Scientist: The target is cytochrome b-c1 complex subunit 7 from Mesangiospermae: MASTFSKWLVDPKKNPLAAIHKKSLSARLRNYGLRYDDLHDPMYDLDVKEALNRLPREIVDARIQRLKRAMDLSMKHQYLPEDLQAMQTPFRSYLQEMLALVKRERAEREALGALPLYQRTIP

The starting nanobody is: QLQLVETGGGLVKPGGSLRLSCVVSGFAIRSLLKAWVRQAPGKELEWVSDISSGGRYIYYADSVKGRFTISTDNAKNTLYLQMSSLKPEDTAVYYCARLSVTIDDIGLYWGQGTQVTVSS

The two are predicted to dock like this:
Amino acid sequence: MASTFSKWLVDPKKNPLAAIHKKSLSARLRNYGLRYDDLHDPMYDLDVKEALNRLPREIVDARIQRLKRAMDLSMKHQYLPEDLQAMQTPFRSYLQEMLALVKRERAEREALGALPLYQRTIP
Amino acid sequence: QLQLVETGGGLVKPGGSLRLSCVVSGFAIRSLLKAWVRQAPGKELEWVSDISSGGRYIYYADSVKGRFTISTDNAKNTLYLQMSSLKPEDTAVYYCARLSVTIDDIGLYWGQGTQVTVSS
């Protein structure tokens, strides 16, 4: 899965080349004012979709605004000004704790043989 | 080779309607954000509308709220803009754009545009 592969690529403890890849990714993220967590796609990862649904609206709104800014900069063939690039925190997480919780809950349900979440219970 | 192709533009009278479509040829690309952007003659690019991956968050510029509707058909990997109550001020070239994501690259894709002309 893309999210699992992404963690492998940027985790120095699991990949000796990860520090080099992380530095390069950090620079690209800073150019556009993006965070690593912004790159998770809820269309292709139901756990990400659920995690985003649970996060406070302010955090999700900020994510959307970062994506819009990145598109605007890219369309204009610009990057953030260097002083703003320096202020970016591309690897400061806002999603990973909730994502881990969602995954843990799903694993527990599957171990107990629980039905899929979308299945209705009629009162 | 990936290409975004806008269709559905044309000449309409004020008050009329058009539906723009944006289709990706070649590979389906993952997109965190899909957008319609327009450029009127002699003007800067104007952000018209966008929709997040999964469809949960939608934005409209104030100038088009209530008249335009953005939507997607994920099975066809198609982005739509339904335009109603068109005004001469809506005359522009309309582009679809997508913010693509991979762990290795962050890319913007946009098409050649489709002309929308609103005149009597």
């Amino acid at each position: 899965m893309a999210s699992t592969f992404s963690k492998w690529l940027v985790d120095p403890k699991k990949n000796p080349l990860a520090a080099i890849h992380k530095k390069s990714l950090s620079a690209r993220l800073r150019n556009y004012g993006l965070r690593y967590d912004d790159l998770h796609d809820p269309m292709y990862d139901l756990d990400v979709k659920e995690a985003l649904n649970r996060l406070p609206r302010e955090i999700v709104d900020a994510r959307i605004q970062r994506l819009k800014r990145a598109m605007d900069l890219s369309m204009k063939h610009q990057y953030l000004p260097e002083d703003l690039q320096a202020m970016q925190t591309p690897f400061r997480s806002y999603l990973q704790e909730m994502l881990a919780l969602v995954k843990r809950e799903r694993a527990e349900r599957e171990a107990l043989g629980a039905l899929p979440l979308y299945q209705r219970t009629i009162p | 080779q990936l290409q975004l192709v806008e269709t559905g533009g044309g000449l309409v009278k004020p008050g009329g309607s058009l539906r723009l479509s944006c289709v990706v040829s070649g590979f389906a690309i993952r997109s965190l954000l899909k957008a319609w952007v327009r450029q009127a003659p002699g003007k800067e690019l104007e952000w018209v509308s966008d929709i997040s991956s999964g469809g949960r968050y939608i934005y409209y510029a104030d100038s088009v709220k209530g008249r335009f509707t953005i939507s997607t058909d994920n099975a066809k990997n198609t982005l739509y803009l339904q335009m109603s109550s068109l005004k001469p001020e809506d005359t522009a070239v309309y582009y679809c754009a997508r913010l693509s994501v991979t762990i290795d690259d962050i890319g913007l894709y946009w098409g050649q545009g489709t002309q929308v002309t609103v005149s009597s």

Colleague: All structures and outcomes here are computed predictions, untested by experiment.

Scientist: Numbering each chain sequentially, what does T102S do in the binder's CDR3?

Colleague: Thr102 has no stable target contact. The substitution is predicted to be tolerated, and the starting design remains our reference. Serine makes no lasting contact either, so probably little is at stake.

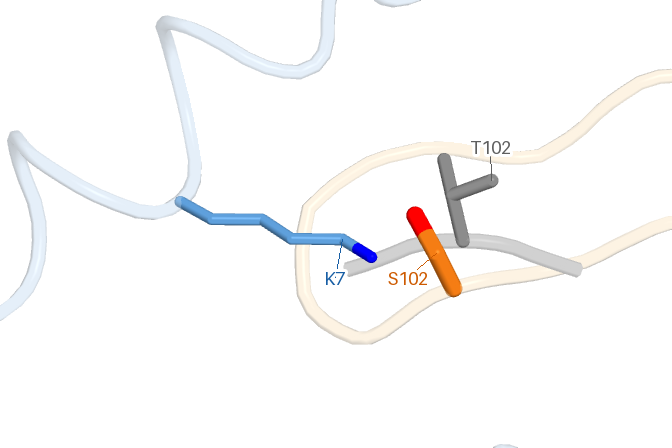
T102S and target Lys7, with the old side chain gray, the new one orange and the target blue. Dashes in these pictures mark polar contacts in a single prediction; the text goes by what most predictions agree on, which may be fewer bonds.

Scientist: What about D50L/D104R?

Colleague: In CDR2, Asp50 forms a salt bridge with target Lys68; in CDR3, Asp104 grazes target Leu9 and Arg28. The modelled interface holds level, so the reference stays. Leu50 rests against Lys68, perhaps offsetting the lost bridge, while Arg104 only brushes Arg28.

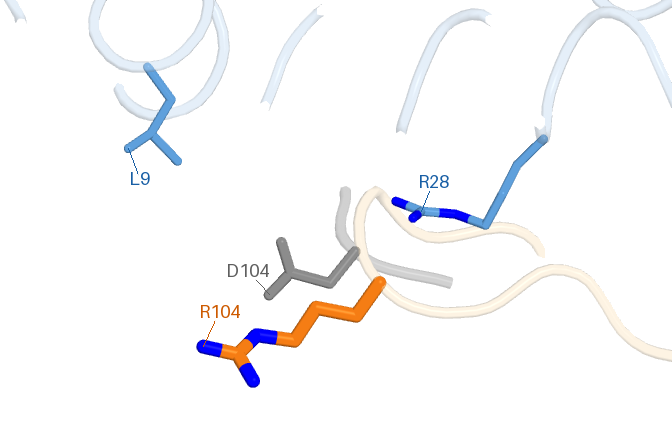
D104R with target Leu9 and Arg28.

Scientist: And L33W/I103L?

Colleague: CDR1's Leu33 sits against target Leu67, Lys68 and Met71, and CDR3's Ile103 against target Phe5. The pair is predicted to be damaging. No reliable pose emerges, so crowding by the bulky tryptophan is only a guess.

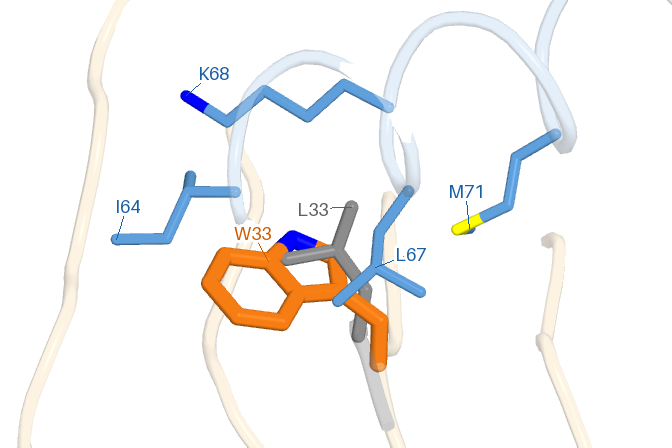
L33W with target Ile64, Leu67, Lys68 and Met71.

Scientist: How does Y59K/I103A fare?

Colleague: CDR2's Tyr59 leans on target Lys68, and Ile103 on target Phe5. This variant is predicted to be tolerated but isn't kept. Both contacts largely fade, suggesting neither is essential.

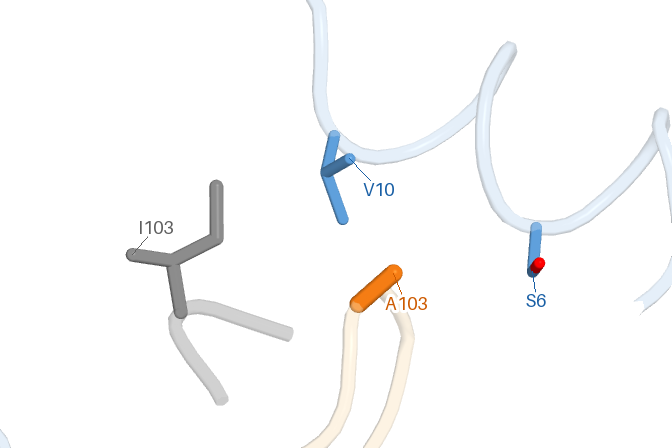
I103A, with the old binder overlaid on the new pose, and target Ser6 and Val10.

Scientist: And R56E/I103V?

Colleague: Besides Ile103, this replaces CDR2's Arg56, which hydrogen-bonds to target Asn53. The modelled interface is comparable, leaving the reference unchanged. Glu56 pairs with target Arg63, while Val103 touches target His21 and its backbone bonds to target Arg28. Packing lost elsewhere may cancel these gains.

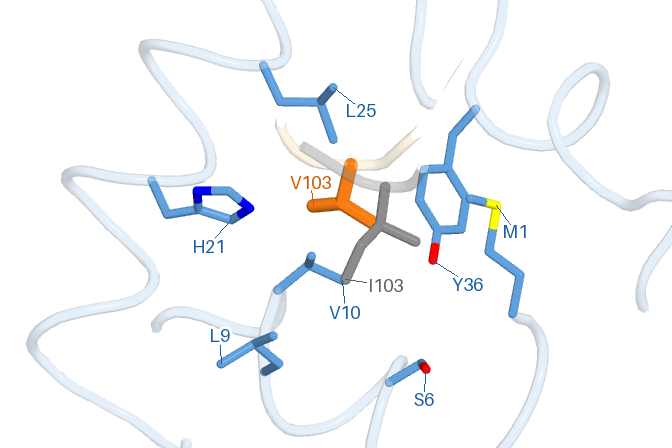
I103V with target residues including His21, Leu25 and Tyr36.

Scientist: What about R56E/L99F?

Colleague: Arg56 again starts at target Asn53, and CDR3's Leu99 contacts target Leu67 and Met71. The modelled interface improves, making this the reference. In a shifted pose, Glu56 bridges to target Arg63, and Phe99 covers target Ala70, Met71 and Ser74. The ring plausibly suits this largely nonpolar helix face, though neither substitution appears alone.

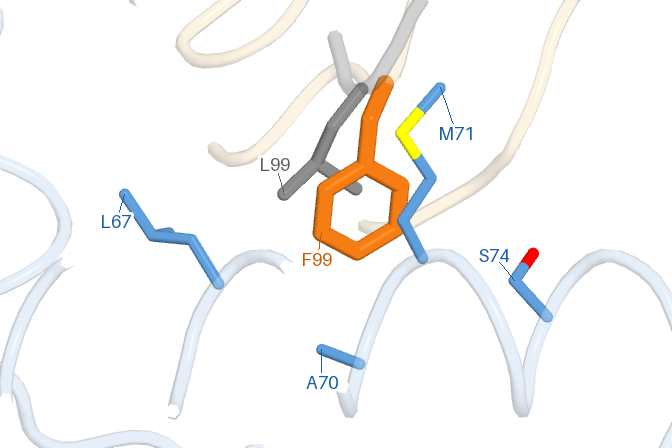
L99F with target Leu67, Ala70, Met71 and Ser74.

Scientist: What does E56Y do?

Colleague: It replaces the glutamate paired with target Arg63, and is predicted to be damaging. Tyrosine lies against target Pro42 and Ile64, apparently a poor exchange for complementary charge.

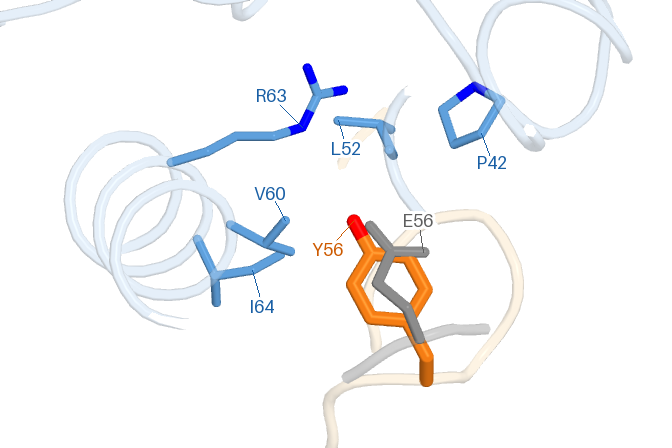
E56Y with target Pro42, Arg63 and Ile64.

Scientist: And L32P, in CDR1?

Colleague: Leu32 touches target Leu39, Asp41 and Leu67. The modelled interface deteriorates sharply. Proline retains only Leu67, and its constrained backbone may also distort the binder's loop.

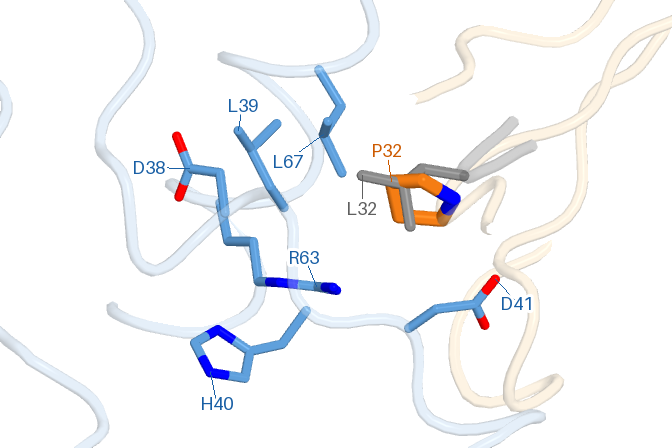
L32P with target Leu39, Asp41 and Leu67.

Scientist: How about S53F/T102L?

Colleague: CDR2's Ser53 hydrogen-bonds to target Asp41, and Thr102 skims target Leu39. This is predicted to be damaging. The pose moves, Phe53 meets target Met43, and Leu102 finds no steady partner. Losing serine's hydrogen bond may contribute.

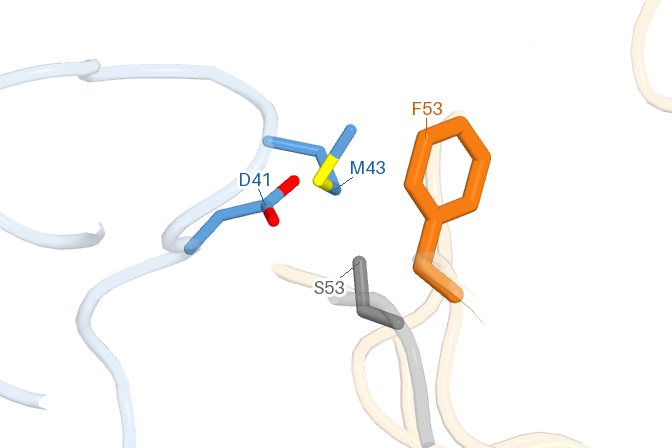
S53F with target Asp41 and Met43.

Scientist: And I103V/I106F, both in CDR3?

Colleague: Ile103 now touches target Tyr36, with a backbone hydrogen bond to target Arg28; Ile106 contacts target Arg28 and Tyr32. The modelled interface improves, and this becomes the reference. As the pose shifts, Val103 disengages, while Phe106 spans target Leu25, Arg28, Leu29, Tyr32, Leu34 and Leu39, its backbone bonding to Arg28. The larger ring probably fills this leucine-rich patch more completely.

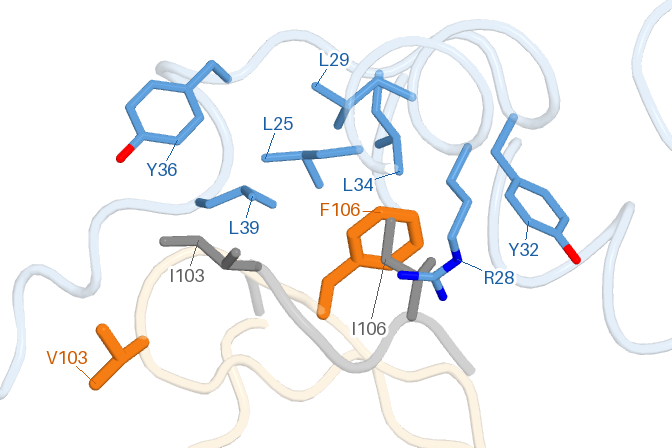
I103V/I106F with target Leu25, Arg28, Leu29, Tyr32, Leu34, Tyr36 and Leu39.

Scientist: What happens with S53I/F106L?

Colleague: Ser53 bonds to target Asp41, and Phe106 occupies that patch. The variant is predicted to be severely damaging. Ile53 touches target Pro42 instead, and Leu106 keeps only target Arg28. Either the missing hydrogen bond or the reduced hydrophobic packing could be responsible.

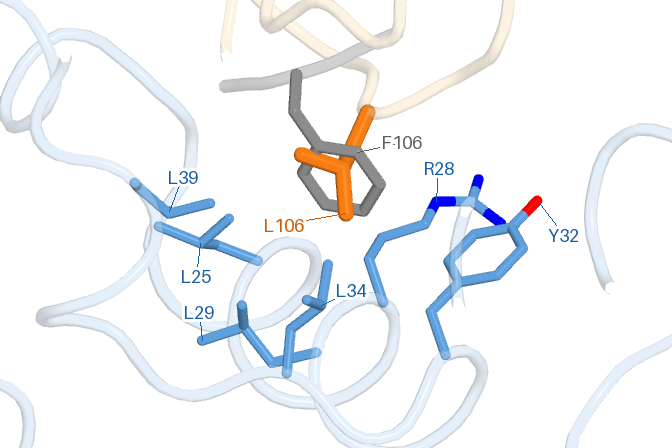
F106L with target Leu25, Arg28, Leu29, Tyr32, Leu34 and Leu39.

Scientist: And G54D, in CDR2?

Colleague: Gly54 scarcely reaches target Met43. With aspartate the modelled interface improves, giving a new reference. Asp54 forms a salt bridge with target Lys49, likely adding attraction where glycine offers no side chain.

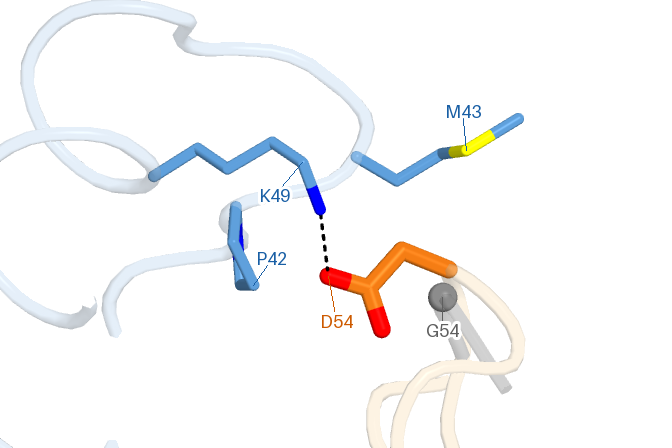
G54D with target Pro42, Met43 and Lys49.

Scientist: What about F99V/L108I, in CDR3?

Colleague: Phe99 now contacts target Leu34, Leu39, Leu67, Ala70 and Met71; Leu108 meets target Tyr32, Ala70, Met71 and Ser74. The pair is predicted to be tolerated but isn't carried forward. Ile108 preserves its partners, while Val99 keeps just Leu67 and Met71. Binder Ala35 gains contact with Met71, perhaps compensating, so the ring seems dispensable here.

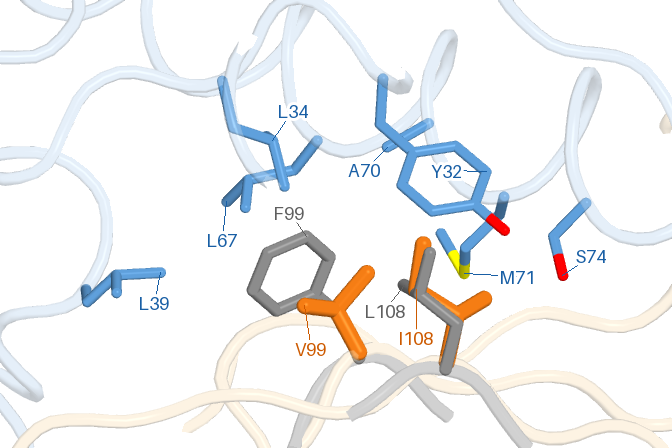
F99V/L108I with target residues including Tyr32, Leu67, Ala70 and Met71.

Scientist: And S31A/F106I?

Colleague: CDR1's Ser31 has no steady partner, while Phe106 covers the leucine-rich patch. The modelled interface is about as good, and the reference stands. Ala31 grazes target Asp41, and Ile106 retains target Tyr32 and Leu34. A shifted pose adds packing around target Met71, which may make up the difference.

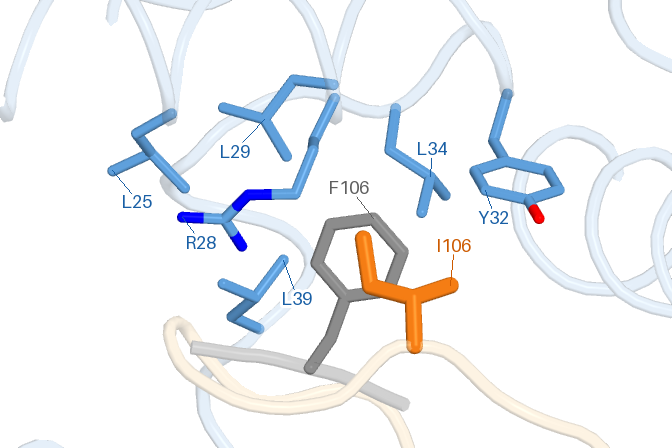
F106I with target residues including Tyr32 and Leu34.

Scientist: How does V101L/F106I fare?

Colleague: CDR3's Val101 touches target Leu39, part of the patch under Phe106. The modelled interface deteriorates greatly. Leu101 still meets Leu39, and Ile106 holds target Leu29 and Tyr32. Since F106I is tolerated alongside S31A, suspicion falls on the larger Leu101 or the combination, though the contacts don't explain so large a drop.

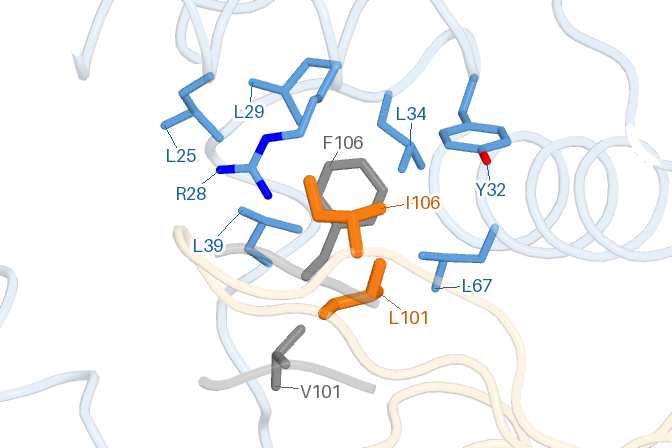
V101L/F106I with target residues including Leu29, Tyr32 and Leu39.

Scientist: Which design is best overall?

Colleague: The one carrying G54D/R56E/L99F/I103V/I106F, predicted to be far better than the start: QLQLVETGGGLVKPGGSLRLSCVVSGFAIRSLLKAWVRQAPGKELEWVSDISSDGEYIYYADSVKGRFTISTDNAKNTLYLQMSSLKPEDTAVYYCARFSVTVDDFGLYWGQGTQVTVSS

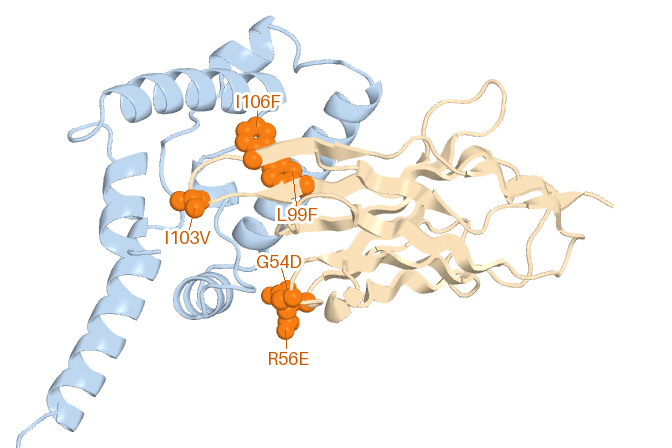
The final complex, with the target pale blue, the binder pale orange and substituted side chains as orange spheres.

Scientist: So what does this target want from a binder?

Colleague: The predictions favor a broad hydrophobic surface. Binder Leu32, Leu33, Phe99 and Leu108 cover the target helix from Leu67 to Ser74, and framework residues, including Trp47 and Trp110, extend that coverage. Binder Phe106 spans the leucine-rich patch. Smaller hydrophobic residues can serve at 99 and 106, at least in certain combinations.

In CDR2 they favor polar partners: Ser53 for target Asp41, and acids at 54 and 56, which both pair with target Lys49 in the final model. Binder Asp50 bridges to target Lys68 but appears replaceable.

They argue against proline at binder position 32 and tyrosine at 56. With less certainty, because the evidence comes from paired substitutions, they also disfavor tryptophan at 33, bulky hydrophobic residues at 53, and leucine at 101 or 106.